Biochemist: The target is a YgiT-type zinc finger protein from a Candidatus Woesearchaeota archaeon: MKKCYICGKGELKKKIIPYKLYGIEVGKYKGEKCTKCGEVFYSEEEVDRMTKRVKELGLWGLETKTKVTKVGNSLDIRINKKIVEFLNIKQGEEVTIYPESKGKLVITI

The starting binder is a nanobody of 115 residues: QVQLQESGGGLVQPGGSLRLSCAASGSLFRFLNTGWYRQPPGKQREWVATIYFYGVKLYADSVKGRFAISRDNAKNTVYLQMNDLKPEDTAVYYCNARSDYTESWGQGTQVTVSS

Modelled complex:
């Protein structure tokens, strides 16, 4: 059993680890997990498989830039098509909007 | 394009530690894969560690168990904690950020491990 490369205190145990991104199951991958700090170490082969699956699921590169626009007396933000498809947003759907902080706006579907 | 600026390099004795920081400008940092490379004197640049945008980390065999990469998306910063430093770790360390479409490099920070 190898010592953890990060904390130096736990042992690395071989496990098959389910991996999720944005709450979506990406798959199960072979890794070594630290018994103390919980850090997981993957081989390059497994990371390549994870990356391929992340791209297949449409989870790669979901960031977009858009400009705030003015419509009448209010401001609008256009939601990019890639994000619309990921979230499955439909025209006419009601959403909740609130500021989480001074620099962060949250929209819940 | 992301603009990158490294800091935290310096002179340290063998067995010592340093923490490198790489501050990024731009709104897309959290979606980029980020990492560290180094160029030892008289040698080609070599990969050190990567942290993908989804949080998975990879390390070169030569630094496993001694270096730890991390990032703070709120501060647009990637870190390299370097422990148990050896003379062969002497190099200019470069921060890198990339996607399928873009790649950015910092100017580098010198790390020297010497008695």
């Amino acid at each position: 059993m190898k010592k953890c490369y990060i904390c130096g205190k736990g042992e690395l145990k071989k496990k098959i680890i389910p991996y999720k991104l944005y709450g979506i199951e990406v798959g199960k991958y072979k890794g070594e997990k630290c018994t103390k700090c919980g850090e997981v170490f993957y081989s390059e082969e497994e990371v390549d498989r994870m990356t391929k699956r992340v791209k297949e699921l449409g989870l790669w590169g979901l960031e977009t830039k858009t400009k705030v626009t003015k419509v009448g007396n209010s401001l609008d933000i256009r939601i990019n098509k890639k994000i619309v498809e990921f979230l499955n947003i439909k025209q006419g759907e009601e959403v909740t909007i609130y500021p989480e902080s001074k620099g962060k706006l949250v929209i819940t579907i | 394009q992301v603009q990158l600026q490294e800091s935290g390099g310096g002179l340290v004795q063998p067995g010592g530690s340093l923490r490198l920081s790489c501050a990024a400008s731009g709104s897309l940092f959290r979606f980029l894969n980020t990492g560290w490379y180094r160029q030892p004197p008289g040698k080609q640049r070599e990969w050190v560690a990567t942290i993908y945008f989804y949080g998975v980390k990879l390390y070169a065999d030569s630094v496993k168990g001694r270096f730890a990469i991390s990032r703070d998306n709120a501060k647009n910063t990637v870190y390299l904690q370097m422990n148990d430093l050896k003379p062969e770790d002497t190099a200019v360390y470069y921060c890198n950020a990339r996607s399928d479409y873009t790649e950015s490099w910092g100017q580098g920070t010198q790390v020297t491990v010497s008695s």

How does it sit on the target?

Structural biologist: Mostly through CDR2. Counting sequentially along each chain, without antibody numbering, binder Y54 lies against target Y19, L21 and W60. Binder Y52, F53, V56 and L58 extend this largely hydrophobic patch, which includes target V47 and M50, and binder K57 forms a salt bridge with target E39. CDR1 and CDR3 reach the target loop running from W60 to K65. Every structure and outcome here is a computed prediction, with no experimental check.

Biochemist: What happens with F31K+V56L?

Structural biologist: That mutant is expected to be a weaker binder, so the starting design remains our baseline, the best so far. Binder F31 in CDR1 rests on target E63, and binder V56 sits among target Y19, Y42, V47 and M50. The mutant has no reliable placement. Leucine may crowd that site, but the lysine could equally be responsible.

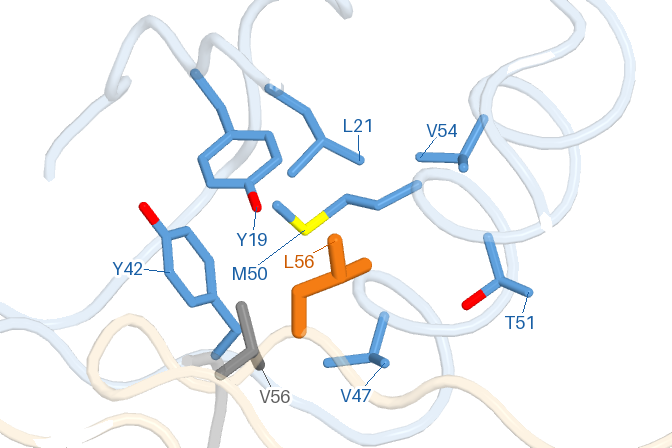
Binder V56L is shown with the old side chain gray, the new one orange and target residues in blue, including Y19, Y42, V47 and M50. Only one of the repeated predictions is pictured each time, with dashes for its possible hydrogen bonds; the text follows the consensus of the predictions, so the two can differ.

Biochemist: And Y52R alone?

Structural biologist: The swap is computed to be unfavorable. The tyrosine leans on V47 in a target helix, and with arginine the binding geometry becomes uncertain. A flexible, charged side chain is probably a poor cover for that nonpolar surface.

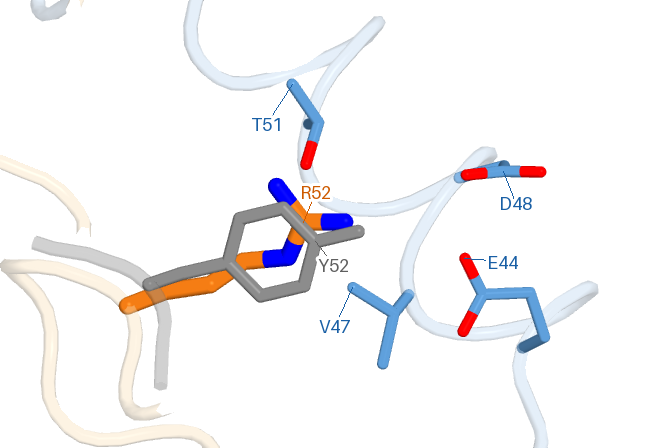
Binder Y52R is shown near target E44, V47, D48 and T51.

Biochemist: What about Y54F?

Structural biologist: This mutant is expected to be a stronger binder and becomes the baseline. Removing the hydroxyl gives up a hydrogen bond to target T51, but the ring still meets target Y19, L21 and W60, and the backbone hydrogen bond to Y19 stays. Perhaps burying the hydroxyl costs more in lost hydration than its hydrogen bond repays.

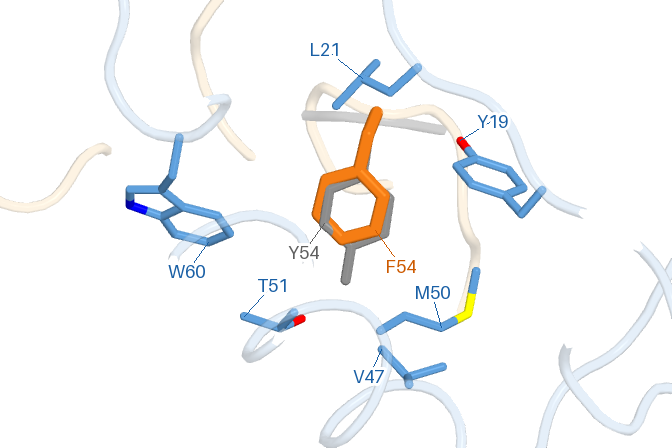
Binder Y54F appears among target Y19, L21, T51 and W60.

Biochemist: How does R30S+D100N compare with that?

Structural biologist: The pair is computed to be favorable, and both swaps are carried forward. In CDR1, binder R30 sits near the similarly charged target K104, whereas serine has no lasting contact. In CDR3, asparagine keeps the aspartate's hydrogen bond to target W60 without the charge. Binder F31 also gains contact with target L62, and binder N33 and Y52 with target W60. Less repulsion and easier burial are both plausible, but neither swap is tested alone.

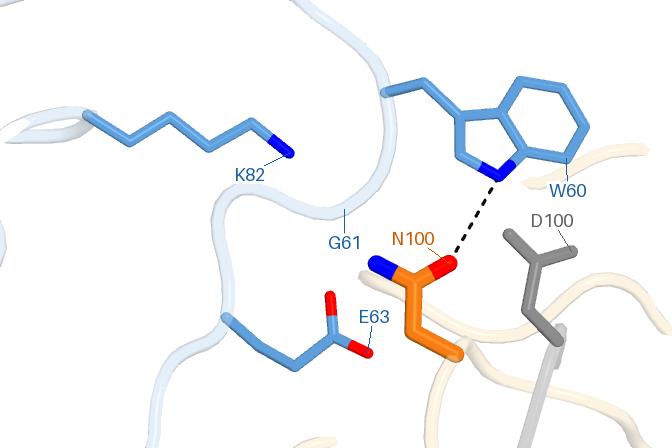
Binder D100N is drawn with target W60, G61, E63 and K82.

Biochemist: What does L28E+V56T do?

Structural biologist: It is expected to give a much weaker binder. In the baseline, L28 of CDR1 touches target E63, and binder V56 occupies its hydrophobic site by target V47 and M50. No dependable complex emerges for the mutant. Glutamate might repel E63, and threonine might bury an unsatisfied hydroxyl.

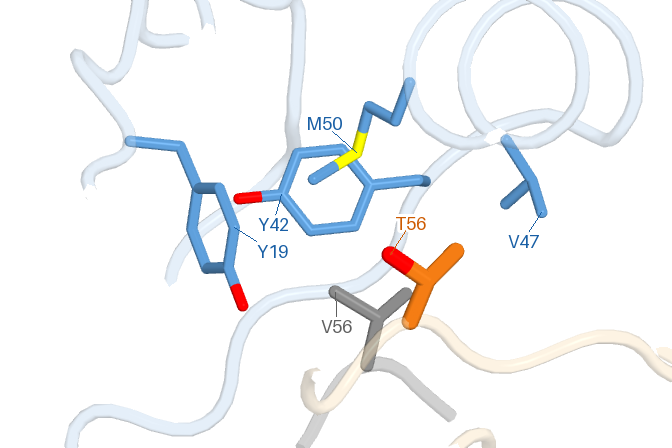
Binder V56T is shown among target Y19, Y42, V47 and M50.

Biochemist: And L28T by itself?

Structural biologist: That is computed to be unfavorable. Threonine does not maintain the leucine's contact with target E63. Binder Y101 gains a hydrogen bond to the backbone of target K65, but binder F31 leaves target L62 and binder N100 loses its bond to target W60. The longer, nonpolar leucine may help seat this edge of the interface.

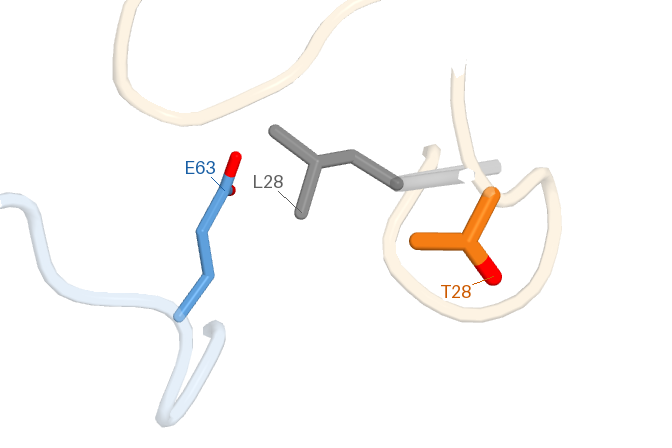
Binder L28T appears beside target E63.

Biochemist: How does F53V+N100K fare?

Structural biologist: It is computed to be strongly unfavorable. Binder F53 lies against target L21 and W60, and binder N100 hydrogen-bonds to the same tryptophan. The mutant cannot be placed with confidence. Valine offers less surface, and lysine changes both reach and charge, so either could disturb the fit around W60.

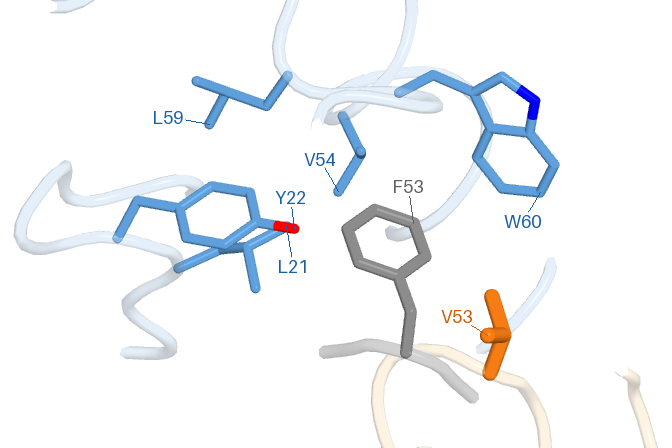
Binder F53V is drawn with target L21, Y22, V54, L59 and W60.

Biochemist: What about L58G+Y101Q?

Structural biologist: That mutant is expected to be a far weaker binder. Binder L58 covers target E44 and V47, while Y101 in CDR3 lies along target E63, T64 and K65. The new contacts are too uncertain to describe. Glycine removes a side chain and loosens the backbone, and glutamine removes a broad ring, so lost packing at either site is a reasonable guess.

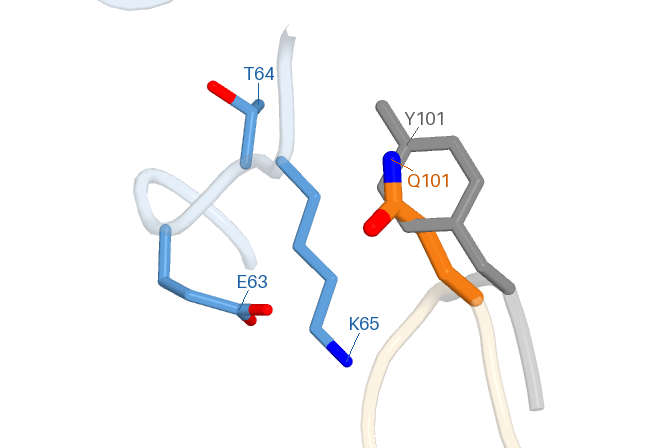
Binder Y101Q is shown alongside target E63, T64 and K65.

Biochemist: And F54P+Y101R?

Structural biologist: These swaps are computed to be highly unfavorable, and they leave no trustworthy arrangement. Proline lacks both an aromatic ring and an amide hydrogen, so it could spoil binder F54's packing and its backbone bond to target Y19. Arginine also replaces the ring lying along target E63 to K65, so the blame cannot be divided.

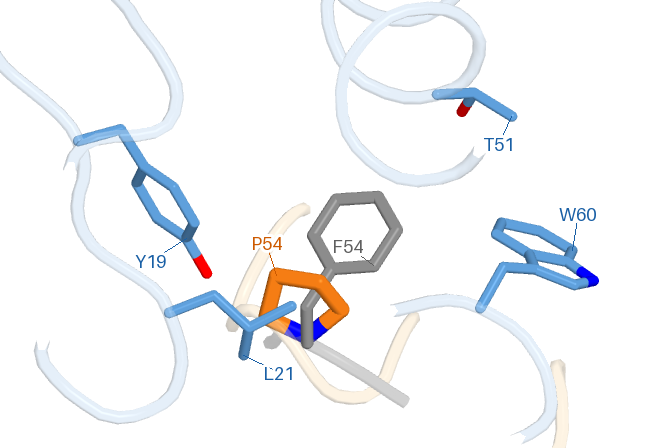
Binder F54P, laid onto the baseline's pose, is shown with target Y19, L21, T51 and W60.

Biochemist: What comes of Y52L+K57L?

Structural biologist: A weaker binder is expected. Binder Y52 contacts target V47 and W60, whereas leucine only grazes target V47 and T51. At binder position 57, leucine rests on target E39 and F41 but cannot keep the salt bridge. Binder N33 also loses target W60, and binder K64 loses target Y5. The missing ring and the missing charge could both matter.

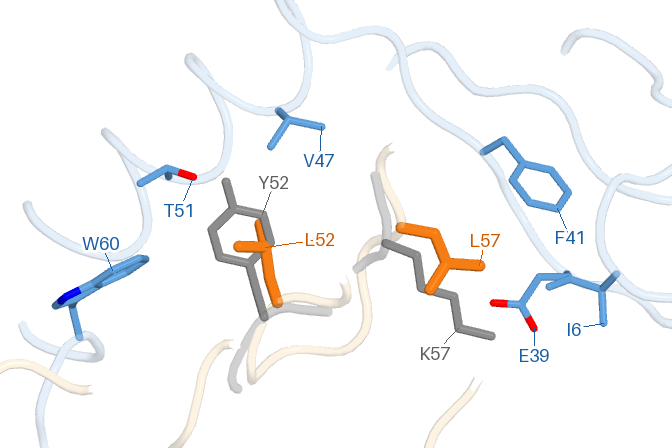
Binder Y52L+K57L appears with target E39, F41, V47, T51 and W60.

Biochemist: How about V56P+Y59D, both in CDR2?

Structural biologist: This mutant is expected to be a stronger binder, and it is the new baseline. Proline keeps the valine's contacts with target V47 and M50 but drops Y19 and Y42. Binder Y59 only brushes target I6 and F41, and aspartate has no steady partner. Meanwhile binder F54 adds target M50, T51 and V54. Binder N33 and N100 lose their contacts with target W60, and binder K64 with target Y5. Proline may shape the loop so that F54 seats more fully, though the aspartate's share is unknown.

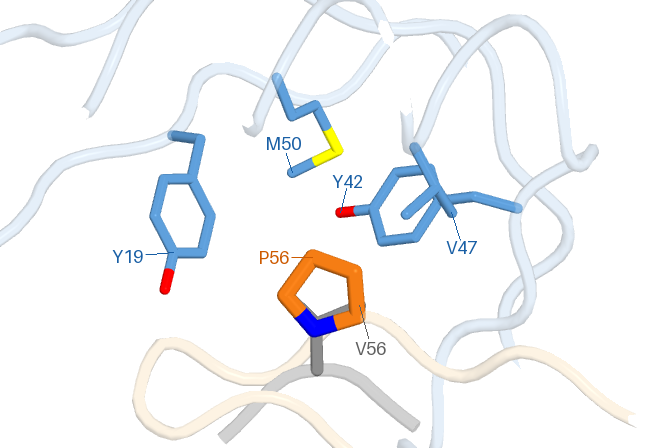
Binder V56P is drawn among target Y19, Y42, V47 and M50.

Biochemist: From there, what does F54M do?

Structural biologist: It is computed to be very unfavorable. The phenylalanine is now surrounded by target Y19, L21, M50, T51, V54 and W60, and methionine yields no convincing complex. Hydrophobicity alone seems insufficient, and the pocket probably prefers a flat, rigid ring.

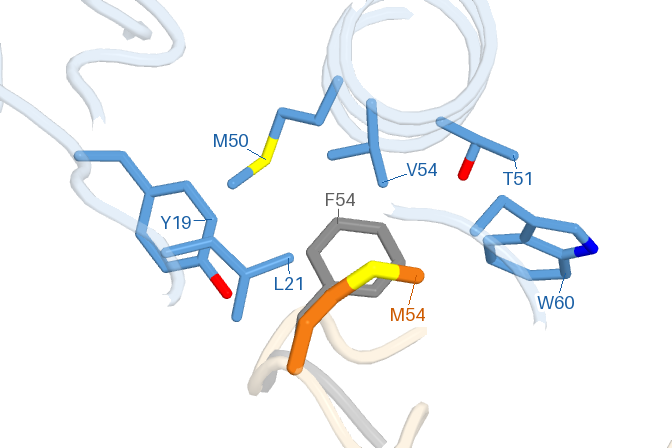
Binder F54M is shown with target Y19, L21, M50, T51, V54 and W60.

Biochemist: And Y52K+K57I?

Structural biologist: The result is expected to be a much weaker binder. In this baseline, binder K57 pairs with target E39, hydrogen-bonds to the backbone of target V40 and lies on target F41. Isoleucine can supply neither polar interaction, while lysine at binder position 52 replaces the ring against target V47 and W60 with a charge. Either could hurt, but the mutant's position is unresolved.

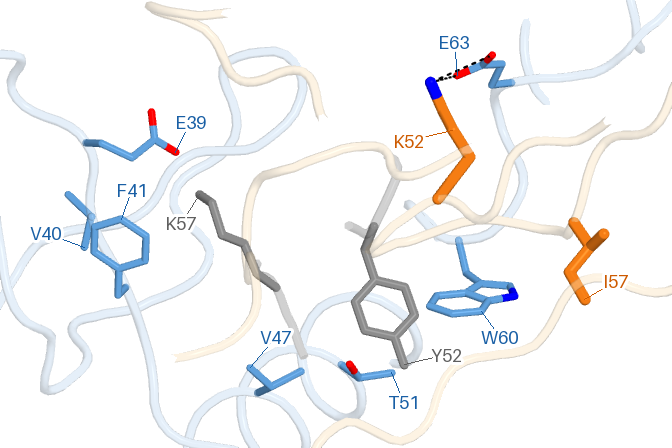
Binder Y52K+K57I is drawn with target E39, V40, F41, V47 and W60.

Biochemist: What about T102R in CDR3?

Structural biologist: It is computed to be about neutral, so the baseline keeps threonine. That residue only skims target K65, whereas arginine forms a salt bridge with target E63. The new contact brings no evident gain, perhaps because water competes well for charges at the rim.

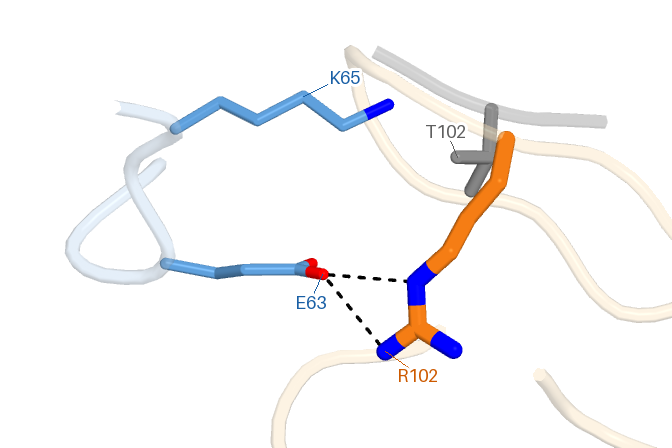
Binder T102R appears near target E63 and K65.

Biochemist: How does F54Q+K57A turn out?

Structural biologist: A far weaker binder is expected, with no well-defined way of sitting on the target. Glutamine would bring a polar amide into the pocket lined by target Y19, L21 and W60, and alanine cannot make the lysine's bonds to target E39 and V40. Their separate costs are unknown.

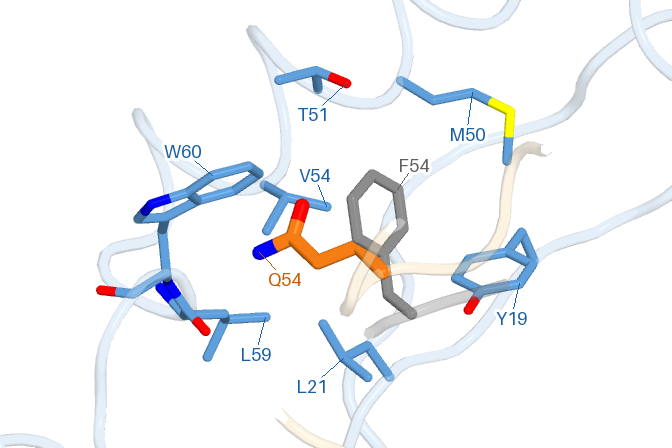
Binder F54Q, laid onto the baseline's pose, is shown with target Y19, L21, M50, V54 and W60.

Biochemist: And F54W?

Structural biologist: That swap is computed to be strongly unfavorable. Tryptophan keeps the backbone bond to target Y19 and most of the pocket contacts, but loses target M50. Binder Y52 also parts from target W60, and binder K57 loses its bond to the backbone of target V40. The larger ring may push its neighbors out of position, although these changes only partly explain so large a drop.

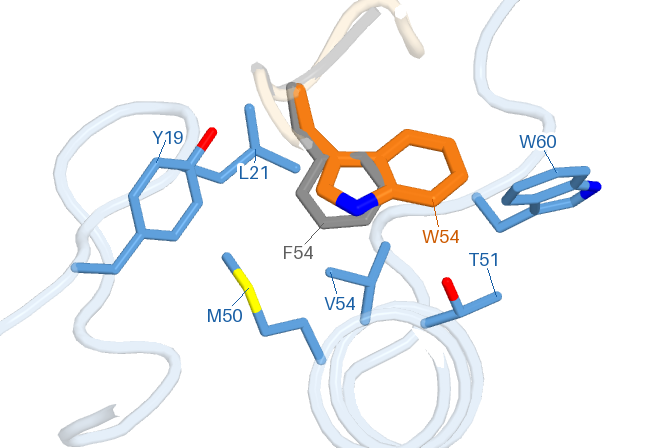
Binder F54W is drawn among target Y19, L21, M50, T51, V54 and W60.

Biochemist: Which design comes out best overall?

Structural biologist: The one carrying R30S+Y54F+V56P+Y59D+D100N, which is expected to be a much stronger binder than the start and has a confidently predicted interface. Its sequence is: QVQLQESGGGLVQPGGSLRLSCAASGSLFSFLNTGWYRQPPGKQREWVATIYFFGPKLDADSVKGRFAISRDNAKNTVYLQMNDLKPEDTAVYYCNARSNYTESWGQGTQVTVSS

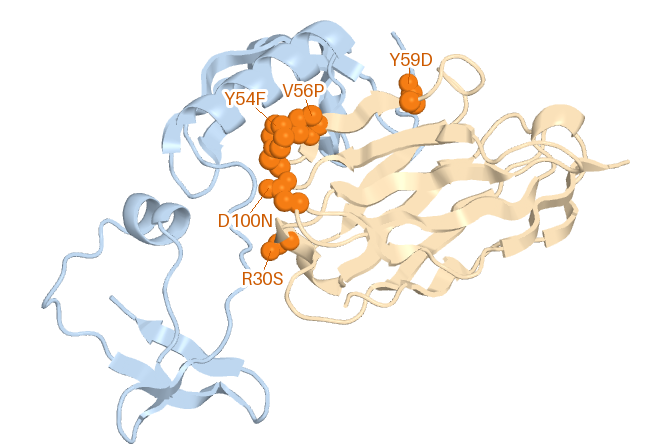
The whole final complex is shown with the target pale blue, the binder pale orange and the side chains that differ from the start as orange spheres.

Biochemist: So what does this target want from a binder?

Structural biologist: The predictions favor a closely fitted, hydrophobic CDR2. The clearest preference is for phenylalanine at binder position 54, filling the pocket between target Y19, L21, M50 and W60, with a backbone bond to Y19. Tyrosine, methionine and tryptophan each do worse there. Single swaps also support tyrosine over arginine at binder position 52, by target V47, and leucine over threonine at 28, by target E63.

The remaining preferences come from paired swaps and are less certain. They favor binder F53 against target L21 and W60, binder P56 and L58 on the helix around target V47, binder K57 paired with target E39, and binder Y101 along target E63 to K65. Binder S30, D59 and N100 arrive in favorable pairs but make no steady contact in the final model.

The predictions argue against putting charged or polar groups into the hydrophobic patch, trimming its side chains or giving up the lysine at binder position 57. An extra salt bridge at the rim appears to add little, and the fit of the central ring appears to matter much more.